Scientist: The target is a HIT domain-containing protein: MSCIFCRIVSGEVPSKKISENDNALAFMDAFPLTRGHLIIIPKKHRKRLQDMVTAEVSDVFELAAKLISRTDALSGSTLLAIHNGPYAGQEIPHVHVHLVPRYGNDGAGPIHGMFKKTTSSEKDTARIFERLRD

The starting nanobody, numbered sequentially rather than by an antibody scheme, is: QVQLVESGGGLVRTGGSLRLSCAASGSSLKYSMTKWYRQAPGLQREWIATIIYYGREEYASSVEGRFTGSRENEETVYLYLNNLEPEDTAVYYCEVLLYYGEESYWGQGTQVTVSS

This is the structural model for those sequences.
């Protein structure tokens, strides 16, 4: 078993476990971005969010909602993020939800500050809308 | 057993460049944090850089803009030293923490000497 998160789920690798339900496990990030940074993962090895079954999605986000109350108590605000796929910055190919407590002096910006401005035509926008809509 | 070896030090003239390596055996550095320190004769060990597997890099003000970390493979972390000055003369050390590892690992150091 080569996945570090699967090894944490099995107990082969120790972690600072915070909370758990049937399909999900929450623990402290070993290299936290801010004080109290948590990770929530499905127990089964799922590479991408869209690979999870409904029960797993539900259990992961149940823990997220529960634990955000606790991280908000630390810092006042929490950034919830998933890096879904390598171009989004996913380094460990097992779905993990970051709960990052945000402090007024932490120096980090919102998602809008992470990207260069993009320009697209009306035609390209319409094409994309048709690909993404139900 | 994880073992770390620093290498790439040497004698270089002012303005020169070197590439230091922090190489692991017995484990992958794929999910790791590497810190670089240096110690000049008679001085305390000084933190100079932190390179984390997900791309975060932090540098001491004394080296920022001249030193750059790199992760080019899963066994080695590099530190590129550019525009070197005599004040950069020191033994350079790497310290590695593995993700969810219980302790850090240290190498024995590599000497960098910058001549006028």
């Amino acid at each position: 078993m080569s996945c570090i998160f699967c090894r944490i789920v099995s107990g082969e690798v120790p972690s600072k476990k915070i909370s758990e339900n049937d399909n999900a496990l929450a623990f402290m990030d070993a290299f936290p971005l801010t004080r109290g940074h948590l990770i929530i993962i499905p127990k089964k090895h799922r590479k991408r969010l869209q690979d999870m079954v409904t029960a797993e999605v539900s259990d992961v986000f149940e823990l997220a909602a529960k634990l955000i109350s606790r991280t908000d108590a630390l810092s006042g605000s929490t950034l919830l993020a998933i890096h879904n796929g390598p171009y989004a910055g996913q380094e460990i190919p097992h779905v993990h939800v970051h709960l990052v407590p945000r402090y007024g002096n932490d120096g980090a910006g919102p998602i809008h500050g992470m990207f260069k401005k993009t320009t697209s035509s009306e035609k390209d926008t319409a094409r994309i809308f048709e690909r993404l809509r139900d | 057993q994880v073992q770390l070896v620093e290498s790439g030090g040497g004698l270089v003239r002012t303005g020169g460049s070197l590439r230091l390596s922090c190489a692991a055996s017995g484990s992958s550095l794929k999910y790791s944090m590497t810190k670089w320190y240096r110690q000049a004769p008679g001085l305390q060990r000084e933190w100079i850089a932190t390179i984390i597997y997900y791309g975060r890099e932090e540098y001491a003000s004394s080296v920022e803009g001249r030193f750059t970390g790199s992760r080019e493979n899963e066994e080695t972390v590099y530190l590129y030293l550019n525009n070197l000055e005599p004040e950069d003369t020191a033994v350079y050390y790497c310290e590695v923490l593995l993700y969810y590892g219980e302790e850090s690992y240290w190498g024995q150091g590599t000497q960098v000497t910058v001549s006028s």

Colleague: All structures and binding effects here are computed, and would take experiments to confirm.

Scientist: What happens with S32->N and Y54->F in the binder? S32 grazes target F31, while Y54 hydrogen-bonds to that residue's backbone and rests against target L33.

Colleague: Predicted affinity decreases, so the starting design remains the incumbent. The variant has no reliable modelled position on the target. Losing the tyrosine hydroxyl may cost the hydrogen bond, but either swap could be responsible.

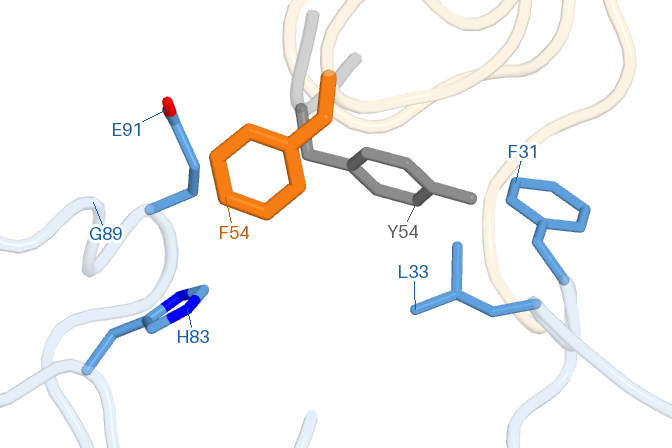
Binder Y54->F near target F31, L33 and E91, with the old side chain gray, the new one orange and target residues blue. Dashes in these pictures mark polar contacts in a single prediction; only those that persist from model to model count as bonds in the text.

Scientist: How about Y53->F with E57->T, both in CDR2? Y53 lies against target F31 and E91, and E57 makes no lasting contact.

Colleague: The calculation strongly favors this pair, which becomes the incumbent. F53 keeps both contacts and adds target I92. Binder Y99 also gains I92 and a hydrogen bond to target D29. A ring without a hydroxyl plausibly suits this largely nonpolar patch, though E57->T may contribute.

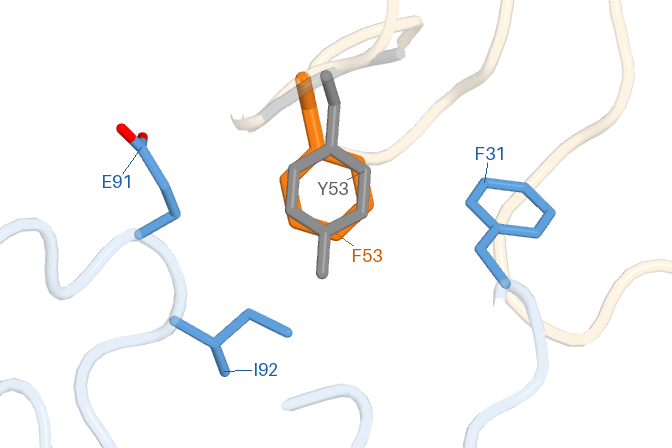
Binder Y53->F beside target F31, E91 and I92.

Scientist: And Y31->V with Y100->F? Binder Y31, in CDR1, touches target I92 and hydrogen-bonds to the E91 backbone. Y100, in CDR3, sits among target I4, I8 and F27 and bonds to the backbone of M28 and A30.

Colleague: Predicted affinity decreases sharply, and the binding arrangement becomes uncertain. Both swaps remove hydroxyls, so lost backbone hydrogen bonds are a likely cause.

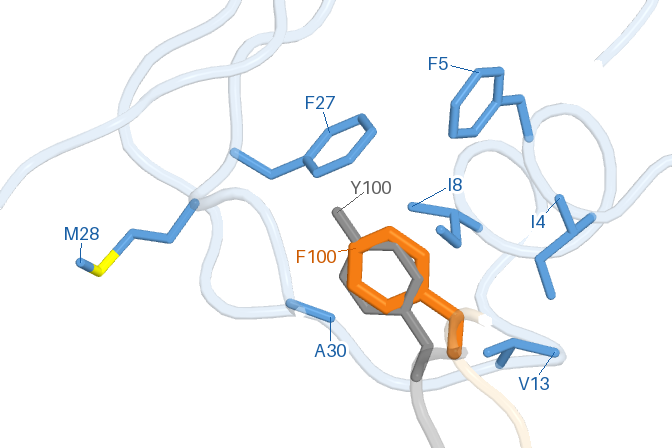
Binder Y100->F among target I4, I8, F27, M28 and A30.

Scientist: What about M33->L with F53->Y? Both old residues contact target F31, and F53 also reaches E91 and I92.

Colleague: That is predicted to be highly deleterious. No dependable complex emerges. Restoring the hydroxyl may undo the earlier gain, or branched leucine may fit the target ring less well than flexible methionine.

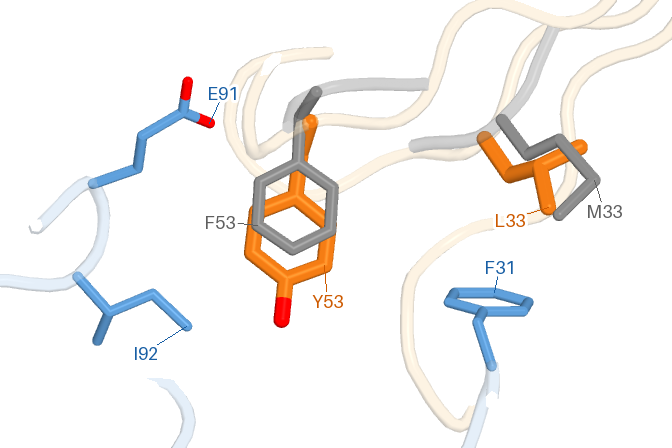
Binder F53->Y and M33->L with target F31, E91 and I92.

Scientist: Take L97->K alone, in CDR3. The leucine leans on target F31.

Colleague: Predicted affinity increases, and K97 joins the incumbent. The lysine still contacts F31, perhaps laying its hydrocarbon stem along the ring with its charged tip in water. The contacts alone don't explain the gain.

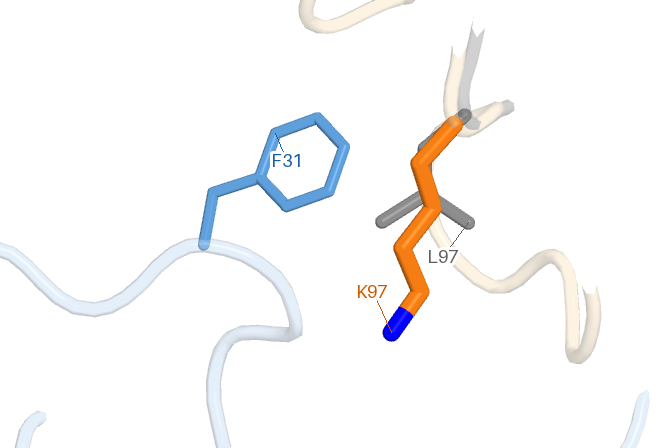
Binder L97->K next to target F31.

Scientist: What do I52->V and Y54->D do? In the incumbent, I52 only brushes target F31, while Y54 contacts F31 and L33 and bonds to the F31 backbone.

Colleague: They are predicted to be about neutral, so the incumbent stays. V52 settles against F31, and D54 merely skims target E91. Binder R56 takes over the backbone bond and the L33 contact, which may offset losing the tyrosine. Binder Y100 loses target I4.

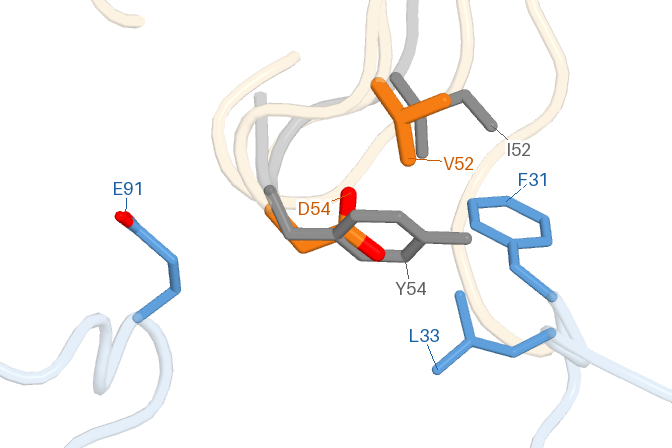
Binder Y54->D and I52->V near target F31, L33 and E91.

Scientist: And T34->V with E102->P? T34, in CDR1, has no persistent target contact, and E102, in CDR3, just reaches target P14.

Colleague: This variant is disfavored by the calculation. Neither new residue engages the target steadily, and binder Y54 loses target L33. An indirect change in loop shape is possible, but the cause is unclear.

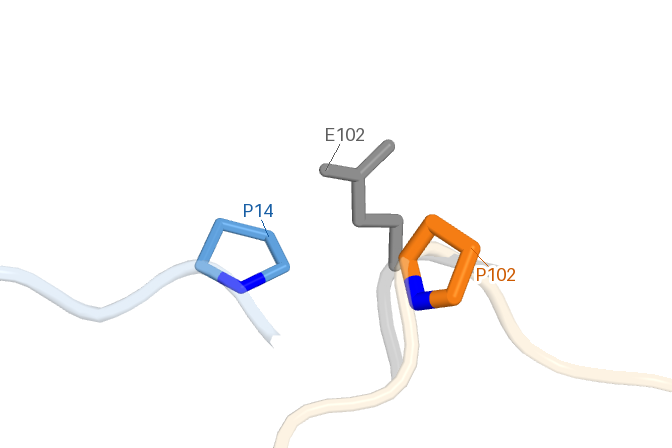
Binder E102->P with target P14.

Scientist: Suppose Y54->D comes with F53->L. Between them, those two rings cover target F31, L33, E91 and I92.

Colleague: There is a large decrease in predicted affinity, with no trustworthy placement of the binder. Since Y54->D is tolerated alongside I52->V, suspicion falls on the smaller leucine, or on removing two neighboring rings at once.

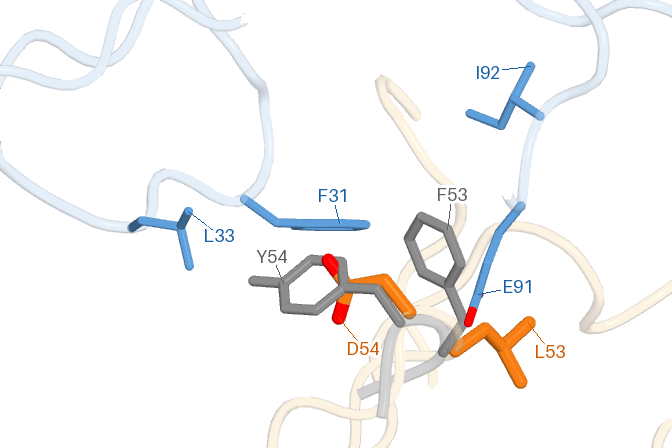
Binder F53->L and Y54->D beside target F31, L33, E91 and I92.

Scientist: What about S32->N with K97->P? S32 lightly touches target F31, and K97 lies against it.

Colleague: The pair is strongly disfavored, and its contacts can't be assigned reliably. Proline could distort the start of CDR3, although S32->N has now appeared in two disfavored variants and may share the blame.

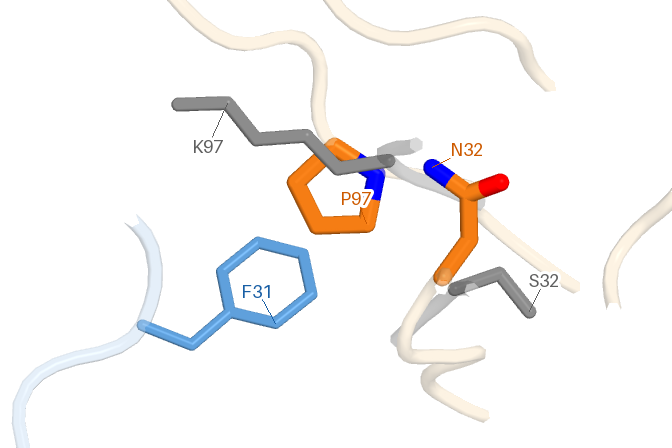
Binder S32->N and K97->P near target F31, with the variant laid onto the earlier design's pose.

Scientist: And K97->Y by itself, at that same contact with target F31?

Colleague: Predicted affinity decreases greatly. The tyrosine still meets F31, while binder Y100 loses target I4. With both leucine and lysine faring better, a bulky ring may shift CDR3, though the contact change is small for such an effect.

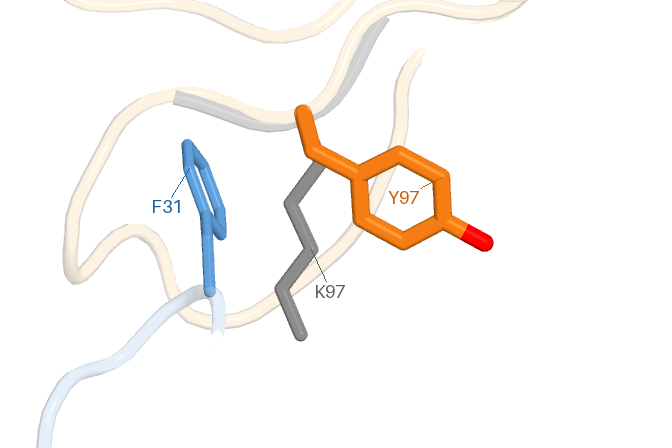
Binder K97->Y beside target F31.

Scientist: What if Y54->D and E102->P come together? Y54 holds target F31 and L33, including the backbone bond, and E102 grazes target P14.

Colleague: The combination is predicted to be beneficial, and both swaps enter the incumbent. D54 only brushes target E91, and P102 has no steady contact. Binder R56, however, now rests on L33 and hydrogen-bonds to the backbones of both target F31 and P32. The small aspartate probably makes room for the arginine. Neither swap brings a gain in its earlier pairings, so context seems to matter and neither earns sole credit.

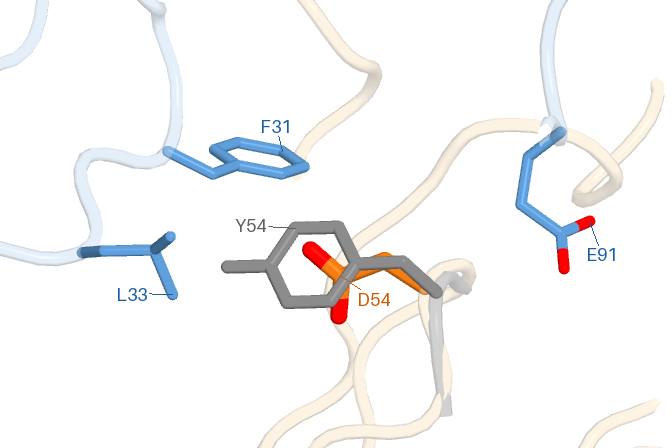
Binder Y54->D with target F31, L33 and E91.

Scientist: How do S32->Q and L98->Y fare? Each old residue makes only glancing contact with target F31.

Colleague: The calculation disfavors them. Both new residues remain marginal to F31. Binder R56 gains contact with it, but Y100 loses target I4. The added bulk may disturb the loops while contributing little interface.

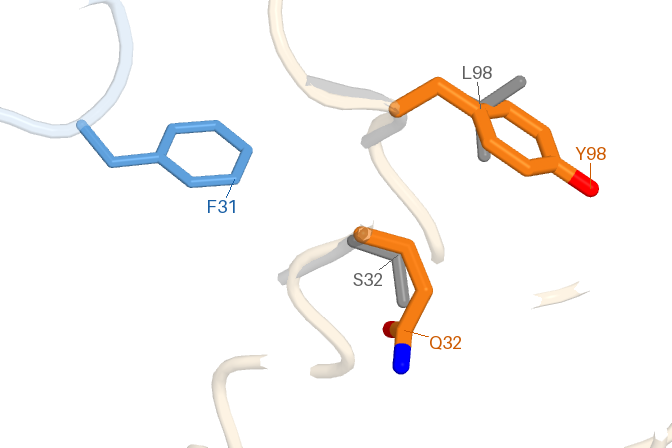
Binder S32->Q and L98->Y near target F31.

Scientist: What about Y100->F alone? The tyrosine contacts target I4, I8, S15, F27, D29 and A30, and bonds to the M28 and A30 backbone.

Colleague: It is predicted to be severely deleterious. Phenylalanine still finds nonpolar partners, adding target F5 and V13, but the backbone bonds vanish, and binder Y99 loses target F5 and I92. Only the hydroxyl is removed, which suggests that it anchors this loop.

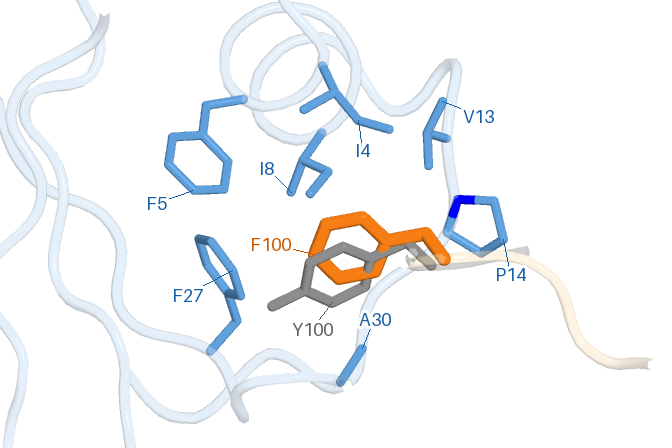
Binder Y100->F among target I4, F5, I8, V13, F27 and A30.

Scientist: And S32->I, where the serine scarcely reaches target F31?

Colleague: Predicted affinity decreases steeply, and no convincing complex forms in the model. Asparagine, glutamine and isoleucine all appear in disfavored variants, so CDR1 may need a small residue here, though only isoleucine is tested alone.

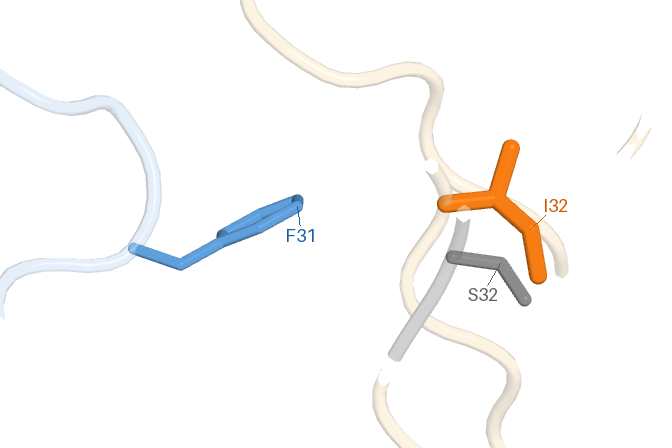
Binder S32->I next to target F31.

Scientist: What does Y100->K do? It replaces the ring that sits by target I4, I8 and F27 and bonds to the M28 and A30 backbone.

Colleague: The calculation heavily disfavors it. Lysine contacts target I4 and V13, makes neither backbone bond and comes close to target R7. Binder I52 also loses target F31, and Y99 loses I92. Repulsion between positive charges probably compounds the missing anchor.

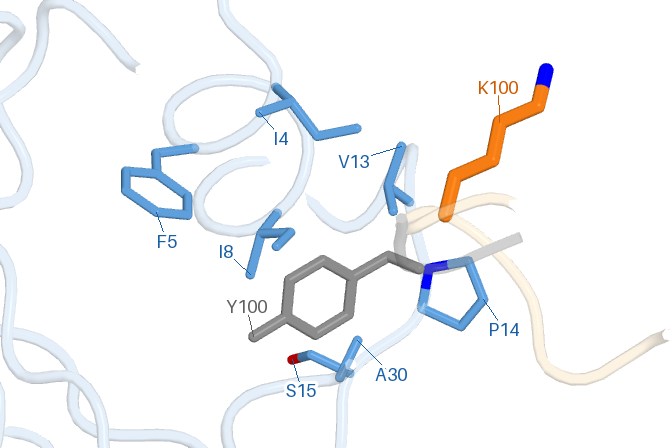
Binder Y100->K among target I4, I8, V13 and A30.

Scientist: Consider I52->R with F53->W. Both old residues touch target F31, with F53 extending to E91 and I92.

Colleague: A large decrease in predicted affinity follows, and the binder's position is unresolved. Both replacements are bigger and one is charged, so they may crowd the nonpolar cluster around F31.

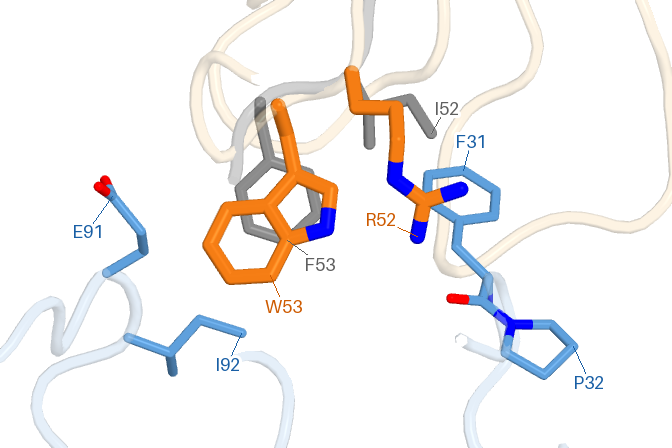
Binder F53->W and I52->R near target F31, P32, E91 and I92, with the variant laid onto the earlier design's pose.

Scientist: And F53->N, replacing that ring against target F31, E91 and I92?

Colleague: It is strongly disfavored. Asparagine hydrogen-bonds to E91 but gives up the ring's packing, and binder I52 and K97 both lose F31. The new polar bond apparently cannot repay the lost nonpolar contact.

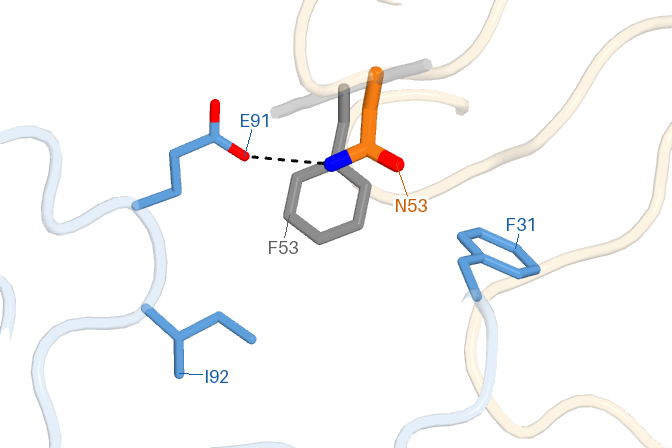
Binder F53->N beside target F31, E91 and I92.

Scientist: Which design comes out best overall?

Colleague: The incumbent carrying Y53->F, Y54->D, E57->T, L97->K and E102->P. Its predicted affinity is far above the starting design's, and its interface is modelled with confidence.

Its sequence is: QVQLVESGGGLVRTGGSLRLSCAASGSSLKYSMTKWYRQAPGLQREWIATIIFDGRTEYASSVEGRFTGSRENEETVYLYLNNLEPEDTAVYYCEVKLYYGPESYWGQGTQVTVSS

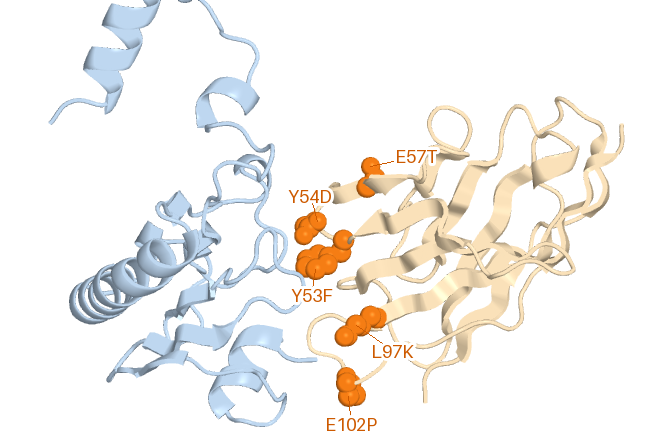
The whole final complex, with the target pale blue, the binder pale orange and side chains that differ from the start as orange spheres.

Scientist: So what does this target want from a binder?

Colleague: The predictions favor surrounding target F31 with nonpolar surface, supplied by binder M33, I52, F53, Y99 and probably the stem of K97. Phenylalanine fares best at 53, where it also reaches target E91 and I92, and lysine fares best at 97.

They also favor hydrogen bonds to the target's backbone. The clearest case is tyrosine at binder 100, which combines packing by target I4, I8 and F27 with bonds to M28 and A30. Binder Y31 bonds to the E91 backbone, and R56, with aspartate at 54, to that of target F31 and P32. Binder Y99 adds a bond to target D29, though neither Y99 nor R56 is varied.

The calculations argue against removing the hydroxyl or adding positive charge at binder 100, trading the ring at 53 for a small polar group, placing tyrosine at 97 and enlarging S32. Proline at 97, arginine at 52, and leucine, tyrosine or tryptophan at 53 also look unfavorable, but that evidence comes only from paired swaps.